# Mutational analysis of a minibinder against a Eubacterium DUF2624 domain

## The starting design

The target was a DUF2624 domain-containing protein from Eubacterium, possibly a single domain of it, and the binder was a 92-residue helical miniprotein.

Target sequence: MENNIDDILKDKAFDCMDDKNKQELKELCIKMQGKSVEEALPFLMSYSGRLKNSKCTKSEKQAIIKILLSQLNDNERKQIMKFLKIMGM

Starting binder sequence: SDEELAEIAERHLDEVMDEIEEELEEGELSEELVMELRLYAVLIYLLKTGDEEIARRGARMSPEDSALFFARKLGNRRRARVARRVIRRIRA

Predicted starting complex, target first:
Amino acid sequence: MENNIDDILKDKAFDCMDDKNKQELKELCIKMQGKSVEEALPFLMSYSGRLKNSKCTKSEKQAIIKILLSQLNDNERKQIMKFLKIMGM
Amino acid sequence: SDEELAEIAERHLDEVMDEIEEELEEGELSEELVMELRLYAVLIYLLKTGDEEIARRGARMSPEDSALFFARKLGNRRRARVARRVIRRIRA
Repeated sequence: MENNIDDILKDKAFDCMDDKNKQELKELCIKMQGKSVEEALPFLMSYSGRLKNSKCTKSEKQAIIKILLSQLNDNERKQIMKFLKIMGM
Repeated sequence: SDEELAEIAERHLDEVMDEIEEELEEGELSEELVMELRLYAVLIYLLKTGDEEIARRGARMSPEDSALFFARKLGNRRRARVARRVIRRIRA
């Protein structure tokens, strides 16, 4: 879980993020771990807004969002993934 | 459930609109809050209707136009009124 996120962040797909941004993402993953989509919704919406302004490519943004959603304990992830695809993330 | 998530998203959208109305009274308008309008409006519509084509159409609009578009689609007069105030502020 936590160890998995550290290993995932070493992947080249996340090279668009400096160490500070990676640490911020890790902290957000921990905060979201085990939550329902309903509980996490405001964090997802706020982070998605910030991510849209980042230098990351669309593919990199999708990888980041996929990691965040993987922390959730909820079948409603499917609808959130569909929504994020529609928004271009 | 989709219905429960939509209800929660609607509460958050209404809170964002409350904050926007407060900002407008002070002569301000946070770009961050305006951006959230589109996010919530698209999500709510998608969850309530399942209509991906219309959701995509709204996602391609400016945040303020998107908010008005979906408020009208869902018949929400308060949200439409707030979205029109945002549009007027931006175009003024």

Three binder helices met the target. Helix 1 ran past target V37, E38 and P42, with the binder's N-terminus hydrogen-bonded to target E76 and Q79. Helix 2 lay across a hydrophobic surface formed by target L41, M45, I80, F83 and M87. Helix 3 covered target I86 and made a salt bridge to target K82.

All structures and effects on binding were computed, not measured, and reflect how a structure prediction model judged the interface. Each mutant was built from and compared with the best design so far, the incumbent. Mutations always refer to binder positions.

## Helix 2 and the flanking helices

The first mutant was E4A/E32K/L43I. Binder E4 sat near the like charge of target E38, E32 had no steady partner, and L43 nestled among target L41, M45, I80 and F83. Predicted binding deteriorated sharply versus the incumbent, and the model could no longer place the binder reliably. Isoleucine branches closer to the backbone than leucine and may have fitted this hydrophobic site poorly, although the other mutations could have contributed.

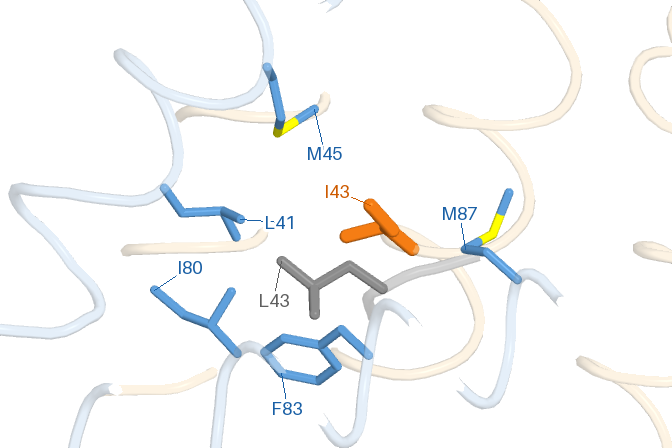
L43I beside target L41, M45, I80, F83 and M87, with the old side chain gray, the new one orange and target residues blue. Dashes in these pictures mark polar contacts in a single prediction; a bond that most other predictions lack is treated as absent in the text.

E4I/I8V/H12F altered one face of helix 1, where E4 and I8 lay by target E38 and H12 rested on target P42. For this mutant, the computed strength of binding shrank greatly. No dependable bound structure emerged. Reshaping successive turns of the helix may have disturbed its seating, but the result could not be assigned to any one position.

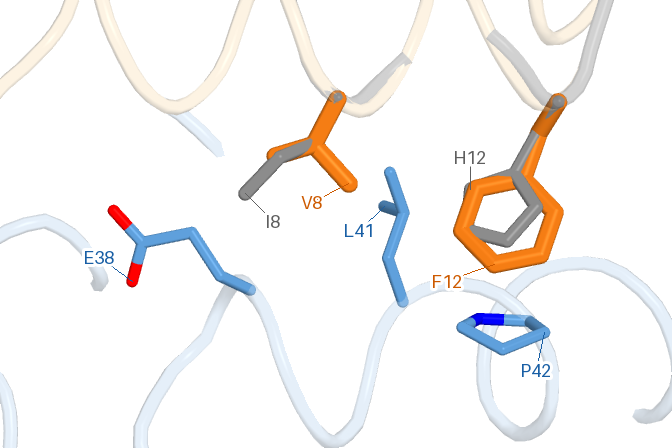
H12F and I8V laid onto the earlier design's pose, with target E38, L41 and P42.

In A9L/H12E/L39D, the original A9 grazed target L41, H12 touched target P42, and L39 contacted target M45, F83 and M87. The predictions suggested that these mutations left affinity much lower. The arrangement of the complex became uncertain. Aspartate at position 39 was a plausible cause, since burying a charge among nonpolar side chains is costly, but it was not tested alone.

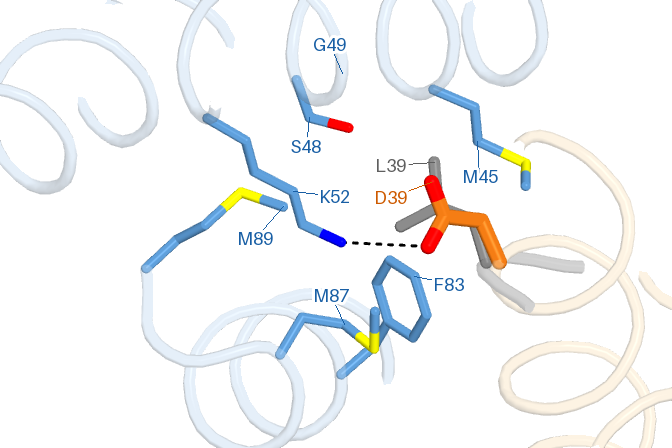
L39D with target M45, S48, G49, K52, F83, M87 and M89.

Y40W/V42K changed helix 2, where Y40 lay against target L41 and M45, and V42 against target F83 and M87. The pair severely impaired modelled binding, and no convincing docking remained. Lysine would bring a charge to a hydrophobic contact, while tryptophan might need more room than tyrosine. Either could have accounted for the result.

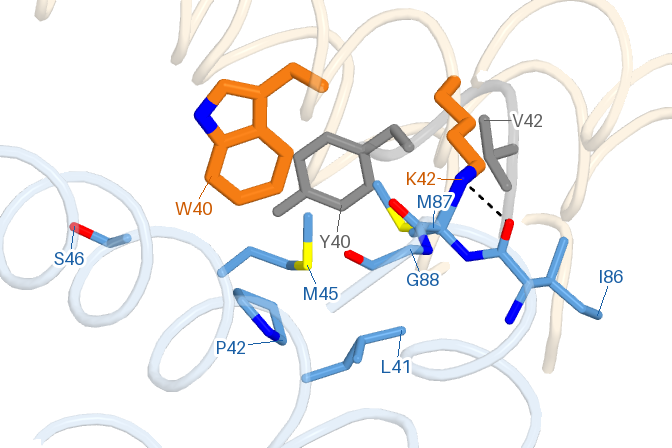
V42K and Y40W with target L41, P42, M45, S46, I86, M87 and G88.

Y40R/E52M replaced the same tyrosine together with binder E52, which touched target I86 and formed the salt bridge to target K82. The predicted outcome, relative to the incumbent, was a large loss. The binder's position was again unresolved. Methionine cannot form a salt bridge, and arginine would put a charge beside target L41 and M45, so both changes were plausible liabilities.

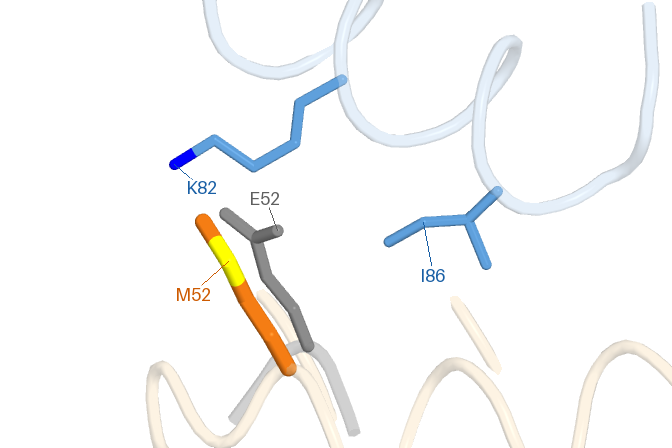
E52M laid onto the earlier design's pose, with target K82 and I86.

D2E/L39F lengthened binder D2, which hydrogen-bonded to target Q79, and enlarged L39, which sat against target M45, F83 and M87. According to the structural model, it increased binding, and it became the incumbent. E2 kept the hydrogen bond. F39 retained the leucine's partners and also reached target S48, G49 and K52, while binder L46 lost contact with target K82. The ring probably filled space beside the small serine and glycine, although its effect was not separated from that of D2E.

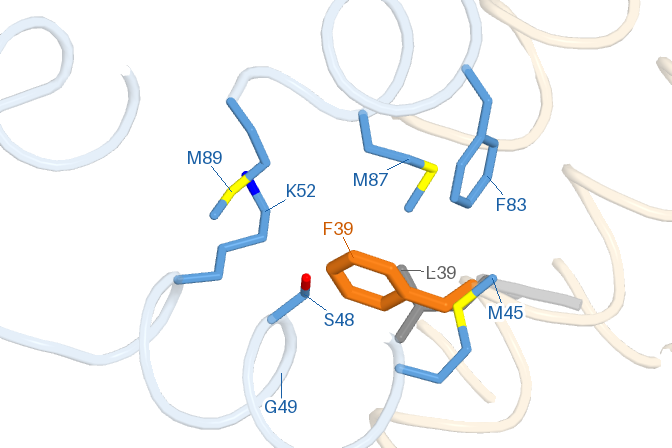
L39F with target M45, S48, G49, K52, F83, M87 and M89.

## The surface around target E38 and L41

I8V, now made alone, shortened a side chain that leaned on target E38. Predicted binding improved over the incumbent, and the mutation was carried forward. V8 touched the same glutamate, so the contacts did not explain the gain. A smaller residue may have let helix 1 settle more comfortably. The result also suggested that I8V was not itself responsible for the earlier loss with E4I/I8V/H12F.

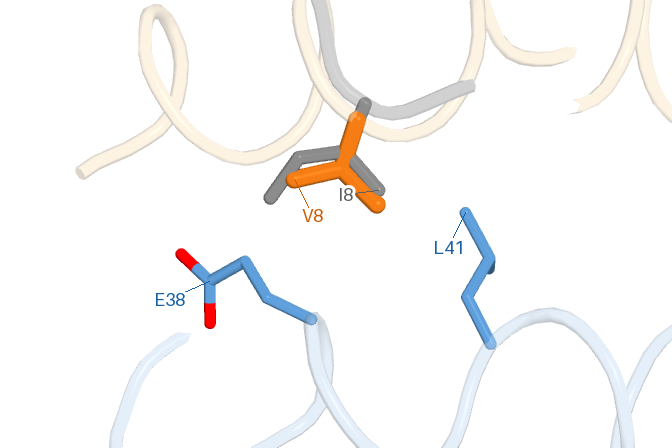
I8V with target E38 and L41.

Y40V removed the aromatic ring that spanned target L41 and M45. For this mutant, the expected strength of binding shrank. V40 touched only target M45, and binder F39 lost its own contact with that methionine. Binder V8, H12 and E32 picked up target L41, M45 and R50, respectively, but evidently did not compensate. Valine was probably too short to cover the patch as tyrosine had.

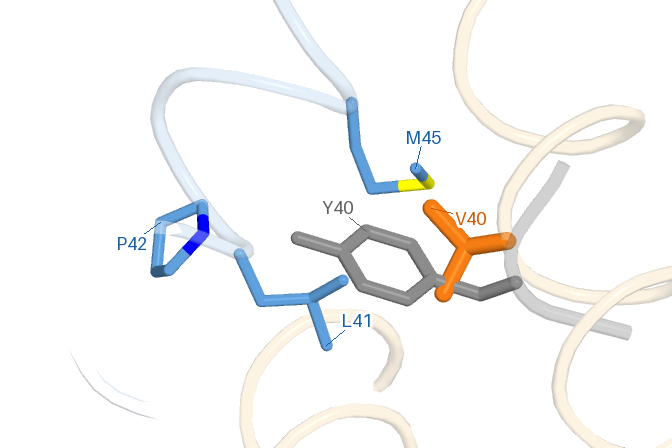
Y40V with target L41, P42 and M45.

L5V/V8I shortened L5, then in contact with target V37, E38 and L41, and restored isoleucine at position 8, beside target E38. The model indicated that this left affinity far lower. V5 exchanged target L41 for E76, and I8 still touched target E38. Farther away, binder E36 met target M45, while F39 withdrew from target S48, G49 and K52. Changes in helix 1 thus appeared to shift the seating of helix 2. Reversing the favorable I8V probably contributed, so L5V could not take all the blame.

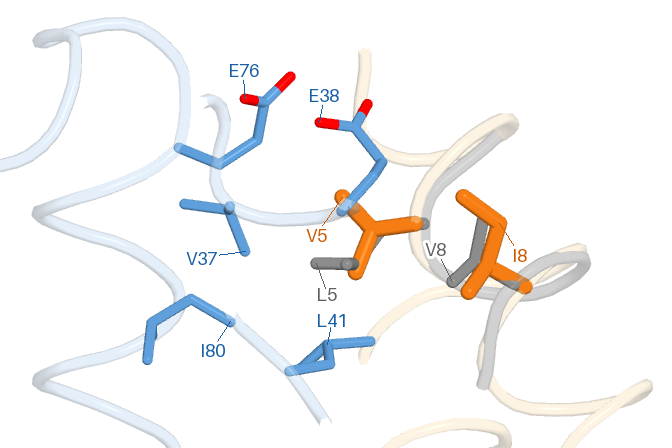
L5V and V8I with target V37, E38, L41, E76 and I80.

E4I, on its own, removed the binder's negative charge close to target E38. It did not appreciably move predicted binding, and the incumbent was retained. I4 made contact with the glutamate's side of the interface, touching target E38 itself. Relieving a like-charge pair can help, but this one may have been screened by solvent and cost little to begin with.

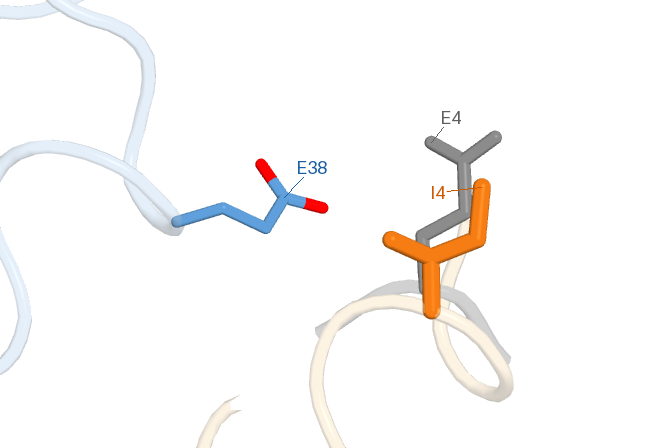
E4I with target E38.

## The hydrophobic face and its margins

V42Y/L46H targeted the part of helix 2 where V42 met target F83 and M87, and L46 met target F83 and I86. Against the incumbent, the computed outcome was a heavy loss, with no trustworthy placement of the binder. Tyrosine may have crowded a site suited to valine, and histidine offered a polar ring in place of an aliphatic contact.

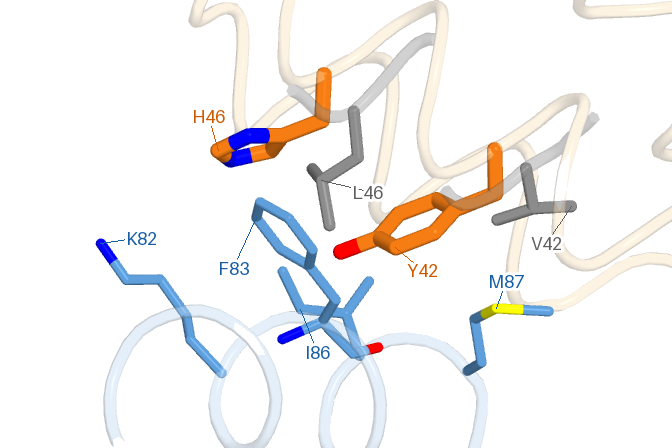
V42Y and L46H with target K82, F83, I86 and M87.

A9L/Y40W/A55V enlarged A9, which only brushed target L41, Y40, which covered target L41 and M45, and A55, at the fringe of target I86. According to the model, it greatly decreased binding. The complex had no well-defined geometry. A lightly touching alanine does not necessarily mark an empty pocket, and the added bulk may have pushed the helices off the target. A9L and Y40W had each appeared in an earlier losing mutant, but neither was isolated.

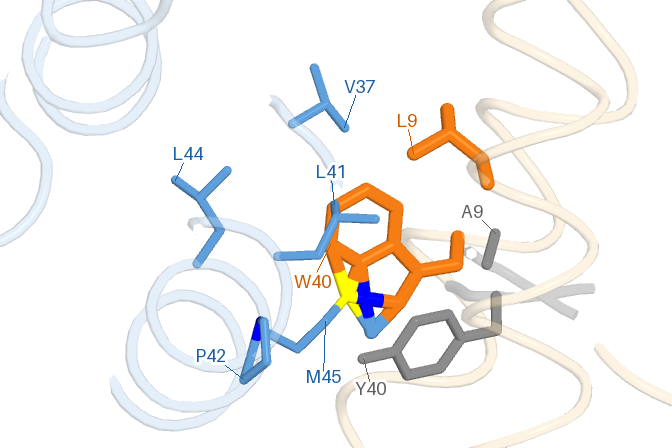
Y40W and A9L with target V37, L41, P42, L44 and M45.

E2K/H12I/Y40M replaced the hydrogen-bonding partner of target Q79, the histidine on target P42, and the tyrosine on target L41 and M45. Predicted binding deteriorated steeply versus the incumbent, and the model settled on no reliable orientation. The loss of both rings, or the charge reversal near the binder's N-terminus, might have loosened this side of the interface.

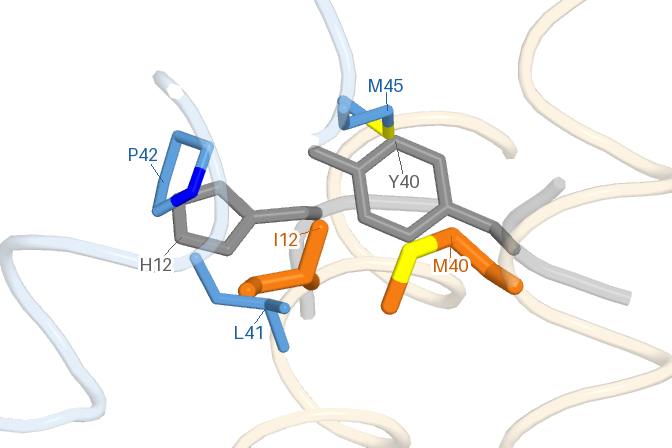
H12I and Y40M with target L41, P42 and M45.

H12F/R56E changed H12, on target P42, and the helix 3 residue R56, on target I86. For this mutant, the modelled strength of binding shrank. F12 reached target L41 as well as P42, whereas E56 scarcely touched target I86. Binder E36 gained target M45. F39 gained target L41 but lost S48 and G49, and binder L5 lost target L41. As with L5V/V8I, the predicted decline coincided with F39 leaving the serine and glycine, although reduced cover of target I86 could also have mattered.

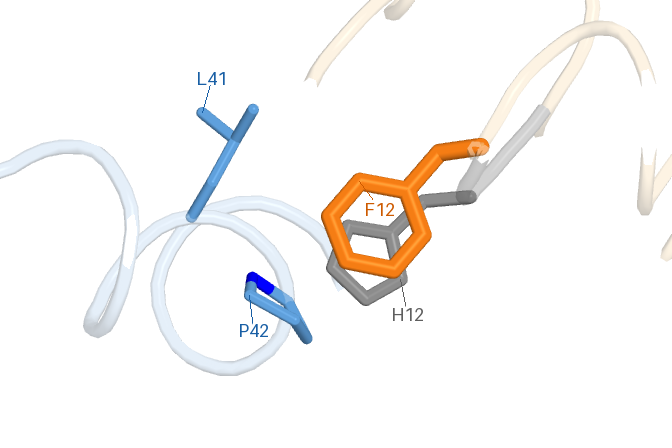
H12F with target L41 and P42.

D14N/E26G/R38F combined changes at D14 and E26, helix 1 residues without steady target partners, with one at binder R38, which lay on target M87. The predictions indicated that it left affinity much higher, and it became the incumbent. N14 and G26 still made no lasting contact, and F38 stayed on target M87. Binder E32 gained target R50, and M35 gained target G49 and K52. Phenylalanine suits a methionine neighbor, and it removed a positive charge that had lain near target K52 in the starting design. R38F was therefore the likeliest contributor, though the other mutations may have acted through the binder's fold.

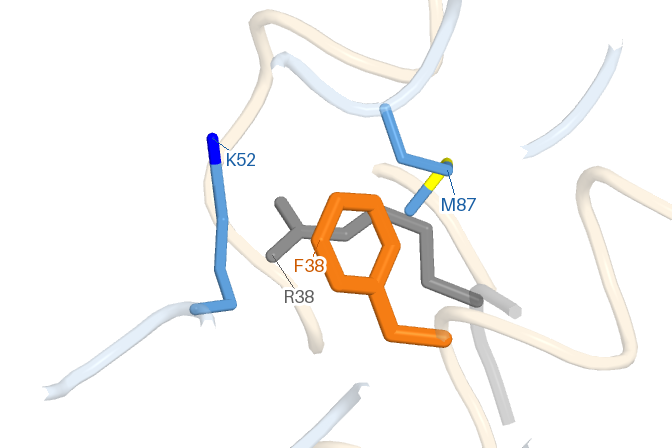
R38F with target K52 and M87.

L5Y/V42Q replaced L5, which now touched target V37, E38 and E76, and V42, which rested on target F83 and M87. The pair badly impaired predicted binding and left the binder without a credible placement. Tyrosine may have been too large at position 5. Glutamine, like the lysine and tyrosine tried earlier at position 42, was larger and more polar than valine, although each of these came with a second mutation.

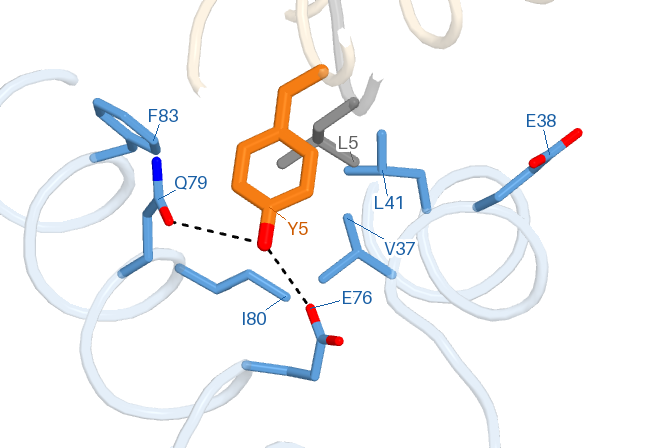
L5Y with target V37, E38, L41, E76, Q79, I80 and F83.

## The final design

The best design carried D2E/I8V/D14N/E26G/R38F/L39F. Its interface was modelled with confidence, and its predicted binding was far better than that of the starting design.

Final binder sequence: SEEELAEVAERHLNEVMDEIEEELEGGELSEELVMELFFYAVLIYLLKTGDEEIARRGARMSPEDSALFFARKLGNRRRARVARRVIRRIRA

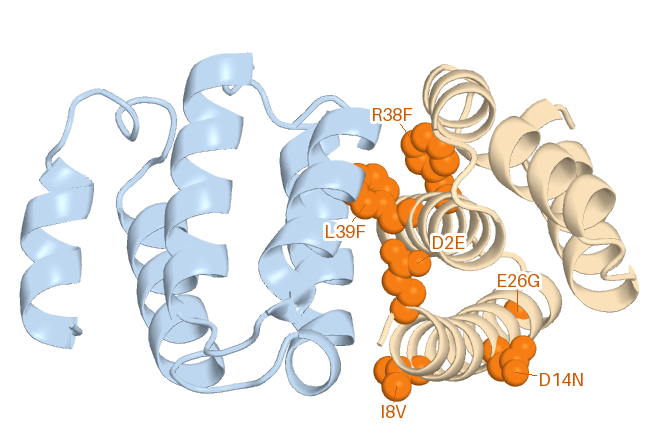
The final complex, with the target pale blue, the binder pale orange and side chains that differ from the start as orange spheres.

## What the target wants from a binder

The predictions favored a hydrophobic helix 2 over target L41, M45, I80, F83, I86 and M87. The best arrangement had binder F39 reaching toward target S48 and G49, F38 on target M87, and Y40 spanning target L41 and M45. Compact aliphatic residues at binder positions 42, 43 and 46 completed this face.

Around it, the favored design kept L5, the smaller V8 and H12 on helix 1, and an acidic residue at position 2 beside target Q79. On helix 3 it kept E52 paired with target K82, and A55, R56 and A59 over target I86. Binder position 4 tolerated either glutamate or isoleucine.

The predictions argued against shortening Y40 to valine. Less directly, because the mutations came in combination, they disfavored charged or polar residues at binder positions 39, 40, 42 and 46, extra bulk at 5, 9, 42 and 55, and changes that drew F39 away from target S48 and G49.